Target, a bacterial TIGR02450 family Trp-rich protein: MIHRKKLLRSKWTAINPQNKEKHFIVTQCFKEKGDKIKTVKLEAVYSKKSSFIEWSELQDNEKWLQGWQ

Starting binder, a nanobody: QVQLVESGGGLVQPGGSLRLSCAASGFTSSIKLLAWFRQAPGKEREGVSWLITSSGGTTYVDSVKDRFTISRHNANNTVYLQMNMLKPEDTAIYYCAASKRLGLLLSVEEYDYWGQGTQVTVSS

This is the structural model for those sequences.
């Protein structure tokens, strides 16, 4: 589990990349009431395309690895 | 079924302001993402601003950042786009869009519902 202060600009690797999009950066974090992060903005390094993803999905280590690997 | 109706477009001089409204009706509780898109003549429809309904979080394309503000008024199910410091390049038809899921911000196929559009023209 990554510390909240380190989530912004954190680097991630998709285990099963699609469209050559393997490496990602968190560019924004969104909090629900009560300061819990629920959603992040994730930018693919290769395409510069962004998406919103639930924090719980990013923590799934069958889909995502922390760091660029 | 969700219906979106935009209003507030018009003609404005450079440097001026407009406030667009998007009235939402129908089964709106399933909406996770609200967005404004725009389409200038001869160009593809492009994303402008986004609002996540669960958190109220917002993001913007760089060209409108600090000039445009997306907001939502839950009591009347209305989404707003406040546009300040308008430039001729902001001239476009503006569309309100909504999605039942989170996903790619710029993919028009990801949005389940669209309004009819409202024209914004910025010229002297």
């Amino acid at each position: 589990m990554i510390h909240r202060k380190k989530l912004l600009r954190s680097k991630w690797t998709a285990i099963n990349p699609q469209n050559k999009e393997k490496h990602f950066i968190v560019t924004q974090c969104f909090k629900e009431k009560g300061d819990k992060i629920k959603t992040v903005k994730l930018e693919a390094v290769y395409s510069k395309k962004s998406s919103f993803i639930e924090w719980s999905e990013l923590q799934d280590n069958e889909k995502w690895l922390q760091g660029w690997q | 079924q969700v219906q979106l109706v935009e209003s507030g477009g018009g003609l404005v001089q450079p440097g001026g302001s407009l406030r667009l409204s998007c009235a939402a009706s129908g089964f709106t509780s399933s909406i996770k993402l609200l967005a404004w898109f725009r389409q200038a003549p001869g160009k593809e429809r492009e994303g402008v601003s986004w609002l996540i309904t669960s958190s109220g979080g917002t993001t913007y394309v760089d060209s409108v950042k600090d000039r445009f503000t997306i907001s939502r008024h839950n009591a009347n199910n209305t989404v707003y786009l406040q546009m300040n410091m308008l430039k001729p390049e902001d001239t476009a038809i503006y569309y309100c869009a909504a999605s039942k899921r989170l996903g790619l911000l710029l993919s028009v196929e990801e949005y389940d519902y669209w309004g009819q559009g409202t024209q914004v023209t910025v010229s002297s």

The site lies on the target's strands and includes Gln28, Phe30, Thr39, Lys41 and the stretch from Lys49 to Phe52. Numbering is sequential along each chain rather than by an antibody scheme, and every substitution is in the binder. All structures here are computed, so read each effect on binding as a prediction, not a measurement.

## Step 1: Ile31

Q: Ile31 in CDR1 makes no steady target contact. True or false: isoleucine 31 to leucine would boost predicted affinity.

A: False; predicted affinity stays about level. Leucine makes no steady contact either, and the starting design stands.

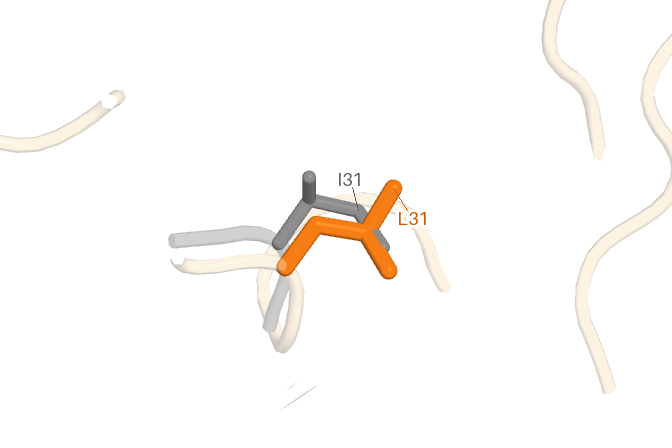
Isoleucine 31 to leucine, with no target residue close enough to draw; close-ups show the old side chain gray, the new one orange and target residues blue. Each close-up shows one of several predicted models, with close polar atoms joined by dashes; the text counts only contacts that most of the models share.

## Step 2: Leu104

Q: Leu104 in CDR3 grazes target Ser50 and Ser51. Does changing leucine 104 to methionine gain or lose predicted affinity?

A: Neither; it is about unchanged. Flexible methionine rests against target Lys49, apparently to little benefit, and leucine stays.

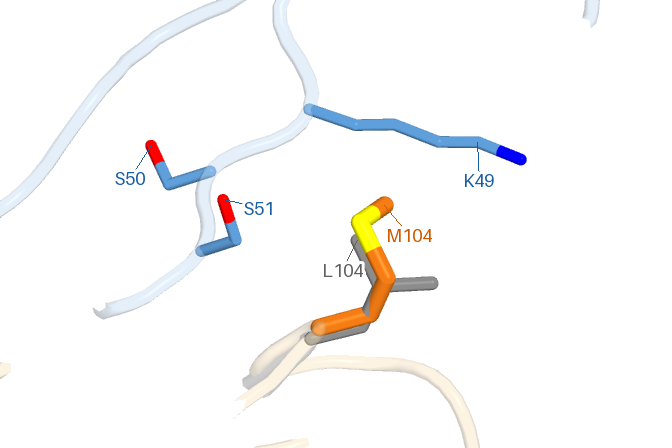
Leucine 104 to methionine, with target Lys49, Ser50 and Ser51.

## Step 3: Leu33

Q: Leu33 in CDR1 packs against target Phe52. If you tried leucine 33 to tryptophan, what would you anticipate?

A: A large decline in predicted binding. The variant has no reliable docked position, probably because the bulky indole cannot fit beside the target's ring.

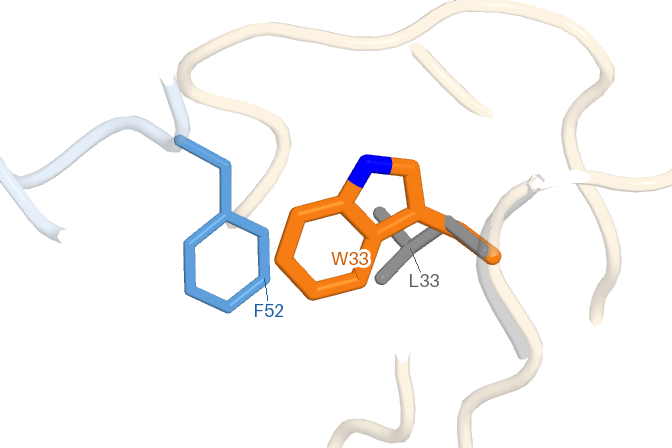
Leucine 33 to tryptophan, laid onto the earlier pose, with target Phe52.

## Step 4: Glu110

Q: Glu110 in CDR3 makes no steady target contact. Does glutamate 110 to leucine push predicted affinity up or down?

A: Up, by a large margin, and this becomes the best design so far. Leucine has no steady target contact either, so contacts do not explain the gain. Trading a charge for a hydrophobic group may help CDR3 settle into its binding shape.

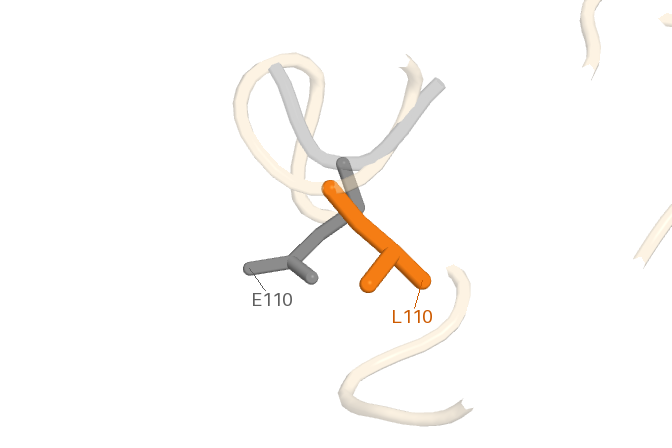
Glutamate 110 to leucine, with no target residue close enough to draw.

## Step 5: Gly57

Q: Gly57 in CDR2 brushes target Phe30. Compared with the best design so far, now carrying Leu110, does glycine 57 to serine improve predicted binding?

A: No, it declines sharply, and no convincing complex emerges. There may be no room for a side chain, or the loop may need backbone angles that favor glycine.

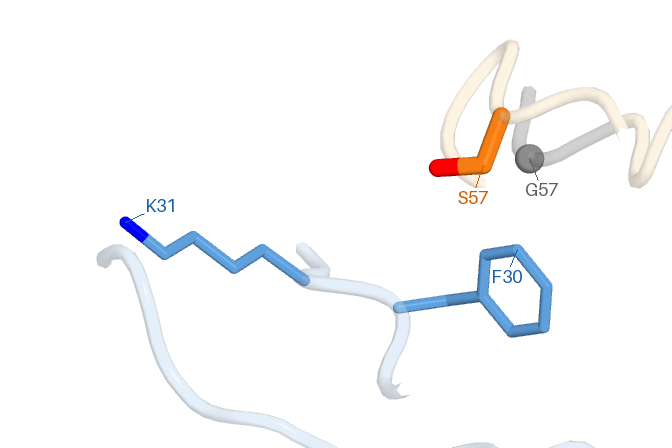
Glycine 57 to serine, with target Phe30 and Lys31.

## Step 6: Leu105

Q: Leu105 in CDR3 hydrogen-bonds backbone to backbone with target Ser50 and packs against Ser50, Ser51 and Phe52. True or false: leucine 105 to lysine would boost predicted affinity.

A: False; predicted affinity drops steeply, and the binder's placement becomes uncertain. A long, charged side chain is probably a poor substitute for leucine's compact, nonpolar fit.

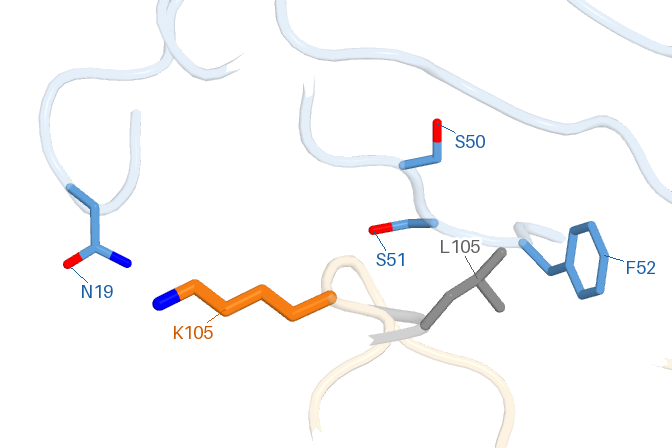
Leucine 105 to lysine, laid onto the earlier pose, with target Asn19, Ser50, Ser51 and Phe52.

## Step 7: Thr59

Q: Thr59 in CDR2 hydrogen-bonds to target Gln28 and Lys41 and lies against Lys41 and Phe52. Tell me whether threonine 59 to glutamine gains or loses predicted affinity.

A: It loses a great deal. Glutamine keeps only the packing against Lys41, and neighboring binder Thr58 loses its backbone hydrogen bond to Gln28. Though also polar, glutamine seems too long to reproduce threonine's close-range bonding.

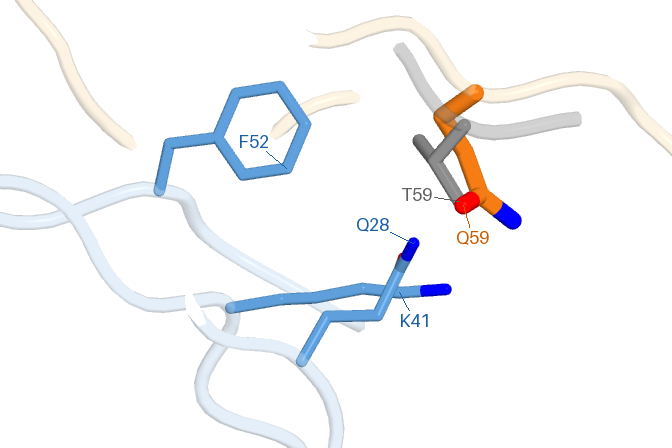
Threonine 59 to glutamine, with target Gln28, Lys41 and Phe52.

## Step 8: Gly57

Q: Gly57 sits in light contact with target Phe30. What would you anticipate from glycine 57 to threonine?

A: A large predicted decline, with no dependable binding arrangement. Branched threonine would aggravate any crowding or backbone strain that serine causes.

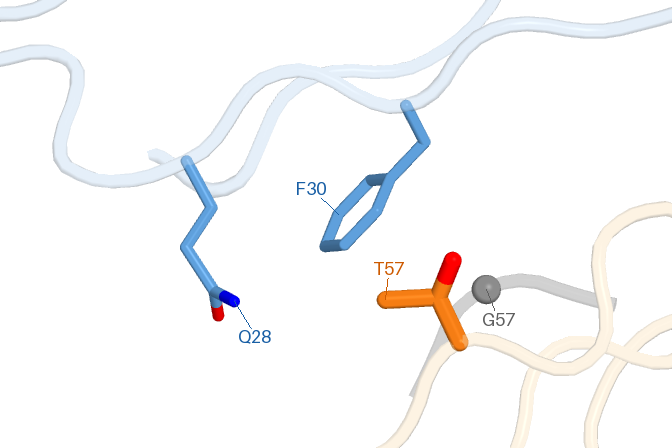
Glycine 57 to threonine, with target Gln28 and Phe30.

## Step 9: Ile52

Q: The binder's Ile52, in CDR2, nestles against target Phe30, Thr39 and Phe52. In your opinion, does isoleucine 52 to tyrosine push predicted affinity up or down?

A: Down, a long way, and the complex cannot be modeled with confidence. Aromatic neighbors might seem to invite another ring, but the space between them is probably too small.

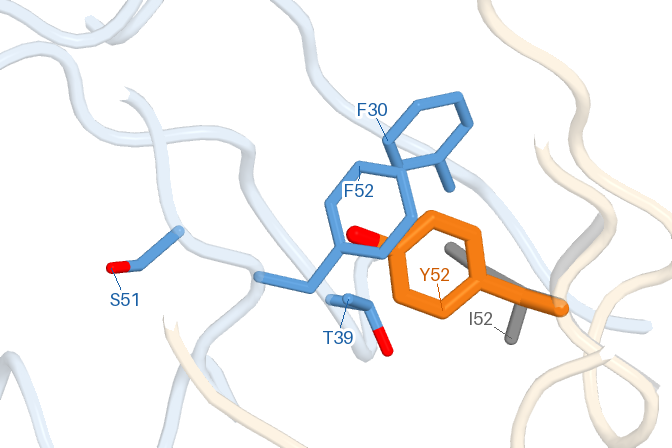
Isoleucine 52 to tyrosine, laid onto the earlier pose, with target Phe30, Thr39, Ser51 and Phe52.

## Step 10: Gly57

Q: Gly57 only skims the target's Phe30. Does glycine 57 to leucine improve predicted binding over the best design so far?

A: No, it falls heavily, again without a reliable pose. Polar and nonpolar replacements fare alike, which suggests that having a side chain at all is the problem.

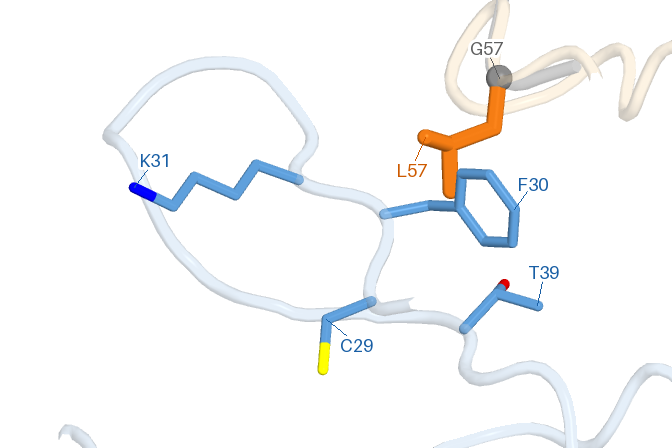
Glycine 57 to leucine, laid onto the earlier pose, with target Cys29, Phe30, Lys31 and Thr39.

## Step 11: Leu105

Q: Leu105 lies along target Ser50, Ser51 and Phe52, with a backbone bond to Ser50. True or false: leucine 105 to valine would boost predicted affinity.

A: False; predicted affinity goes far down. Valine keeps the backbone bond and the contacts with Ser51 and Phe52 but no longer packs against Ser50. It is likely too short to fill the space.

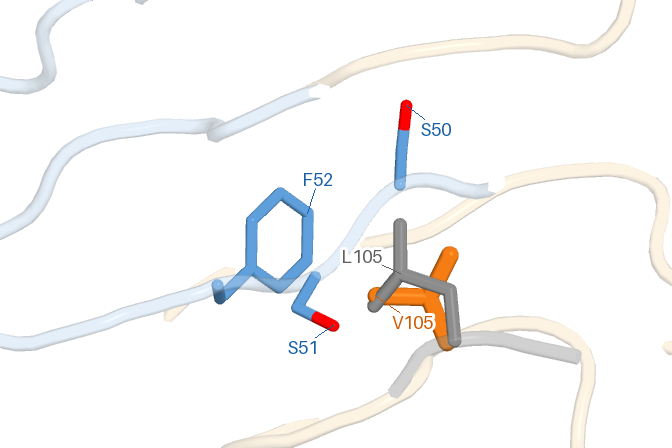
Leucine 105 to valine, with target Ser50, Ser51 and Phe52.

## Step 12: Leu102

Q: Leu102 in CDR3 presses against target Phe52. Does leucine 102 to alanine gain or lose predicted affinity?

A: It loses heavily, and no trustworthy complex is found. Alanine's methyl group presumably leaves uncovered the part of the ring that leucine buries.

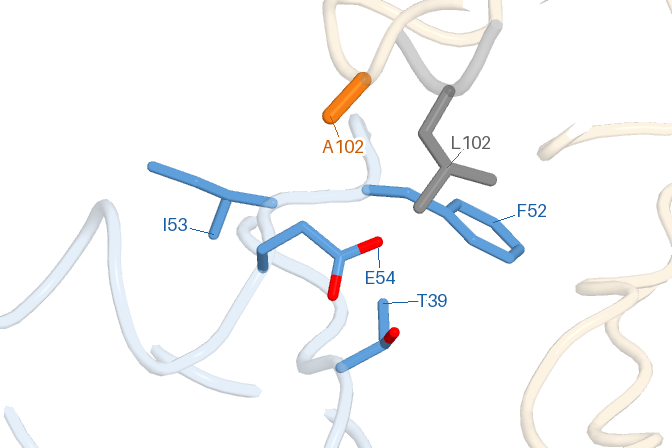
Leucine 102 to alanine, laid onto the earlier pose, with target Thr39, Phe52, Ile53 and Glu54.

## Step 13: Leu105

Q: Leu105 bonds to the backbone of target Ser50 and covers Ser50 through Phe52. If you tried leucine 105 to isoleucine, what would you anticipate?

A: A decline in predicted binding, though milder than with valine. Isoleucine keeps the same contacts, so these do not explain the loss. Like valine, it branches next to the backbone, which may fit less well here.

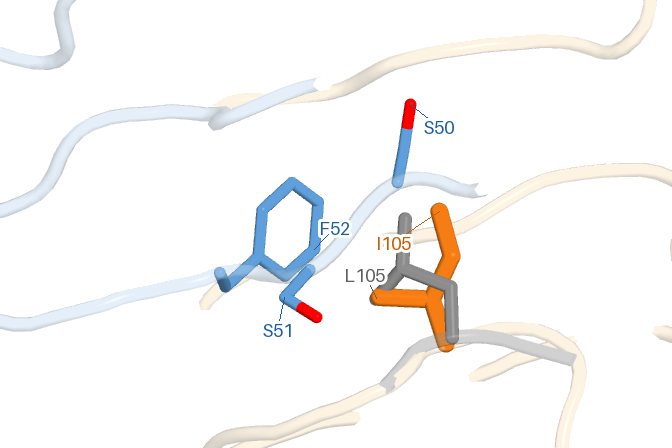
Leucine 105 to isoleucine, with target Ser50, Ser51 and Phe52.

## Step 14: Leu104

Q: In the best design so far, Leu104 lightly touches target Lys49, Ser50 and Ser51. Does leucine 104 to proline push predicted affinity up or down?

A: Up, and the substitution is carried forward. Proline only grazes Ser50 and Ser51, while binder Leu102 now also meets target Thr39. Proline's ring may stiffen the loop between Gly103 and Leu105, which both hydrogen-bond to the target's backbone.

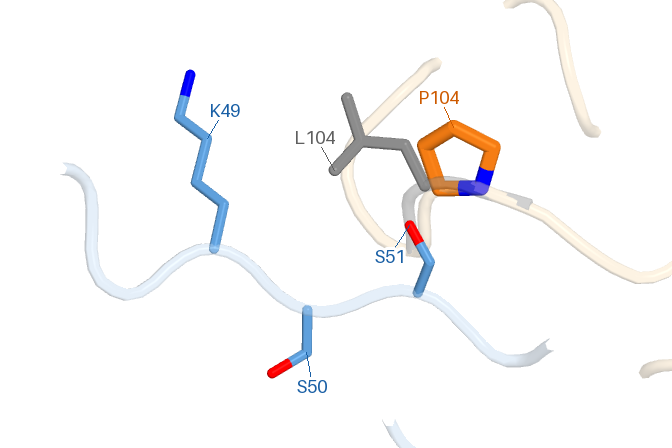
Leucine 104 to proline, with target Lys49, Ser50 and Ser51.

## Step 15: Leu33

Q: Leu33 rests on target Phe52. Compared with the best design so far, now carrying Pro104 and Leu110, does leucine 33 to aspartate improve predicted binding?

A: No, it declines. Aspartate still contacts Phe52, but burying a charged group against a nonpolar ring is probably costly.

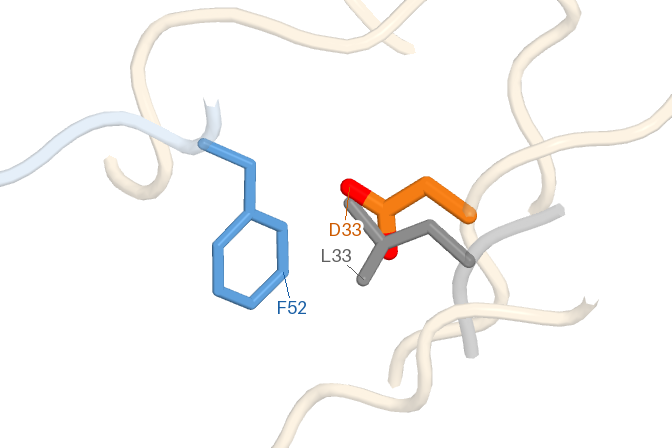
Leucine 33 to aspartate, with target Phe52.

## Step 16: Ser99

Q: Ser99 in CDR3 has no steady target contact. True or false: serine 99 to alanine would boost predicted affinity.

A: False; it stays about level, and serine is kept. Alanine has no steady contact either, so the hydroxyl seems dispensable. Binder Leu102 loses its contact with target Thr39 at no evident cost.

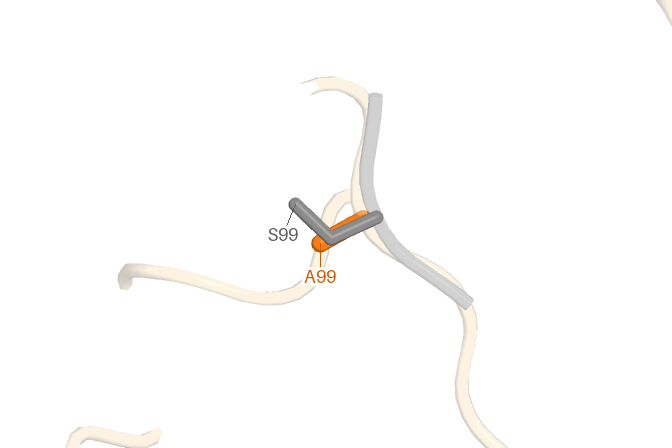
Serine 99 to alanine, with no target residue close enough to draw.

## Step 17: Ile52

Q: Binder Ile52 packs against target Phe30, Thr39 and Phe52. Tell me whether isoleucine 52 to leucine gains or loses predicted affinity.

A: Neither, and isoleucine stays. Leucine meets the same partners, although binder Leu102 again slips off Thr39. Given the tyrosine result, size seems to matter more here than branching.

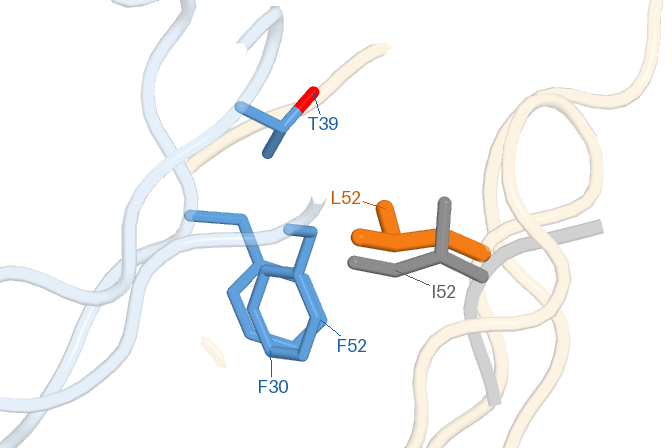
Isoleucine 52 to leucine, with target Phe30, Thr39 and Phe52.

## Step 18: Leu106

Q: Leu106 in CDR3 grazes target Lys49. What would you anticipate from leucine 106 to valine?

A: Essentially no predicted change, so leucine remains. Valine sits more firmly against Lys49, while binder Leu102 loses target Thr39. Both contacts appear to count for little.

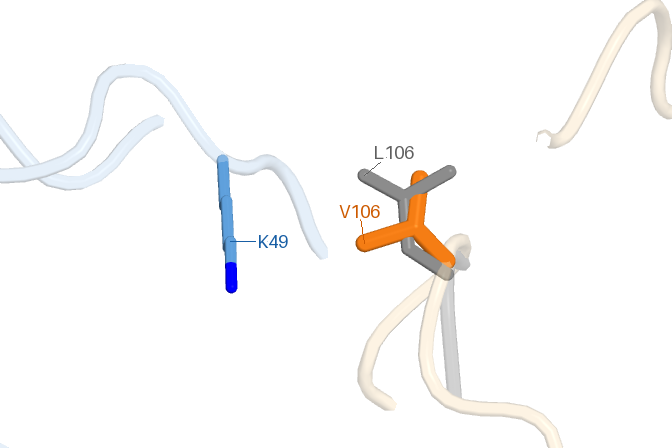
Leucine 106 to valine, with target Lys49.

## What this target wants

The best design overall combines glutamate 110 to leucine with leucine 104 to proline. It is predicted to bind far better than the start, through a confidently modeled interface that also includes a hydrogen bond from binder Ser54 to target Glu32.

Final binder: QVQLVESGGGLVQPGGSLRLSCAASGFTSSIKLLAWFRQAPGKEREGVSWLITSSGGTTYVDSVKDRFTISRHNANNTVYLQMNMLKPEDTAIYYCAASKRLGPLLSVELYDYWGQGTQVTVSS

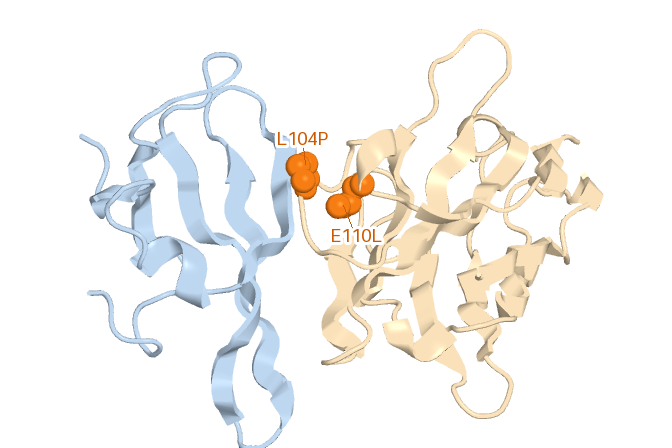
The final complex, target pale blue and binder pale orange, with side chains that differ from the start as orange spheres.

The predictions favor a close-fitting hydrophobic cluster around target Phe52: leucine at binder positions 33, 102 and 105, and isoleucine or leucine at 52. Binder Trp50 also contributes a contact, but is never varied.

They also favor keeping the surrounding hydrogen bonds. Binder Gly103 and Leu105 pair with the backbone of target Phe52 and Ser50, while binder Thr59 bonds to target Gln28 and Lys41, with Thr58 also holding Gln28. Outside this core, they prefer proline at binder position 104 and leucine at 110, perhaps for loop shape, since neither makes substantial target contact.

In the binder, the predictions argue against large rings at 33 or 52, charges at 33 or 105, shorter side chains at 102 or 105, branching beside the backbone at 105, a longer side chain at 59, and replacing the glycine at 57.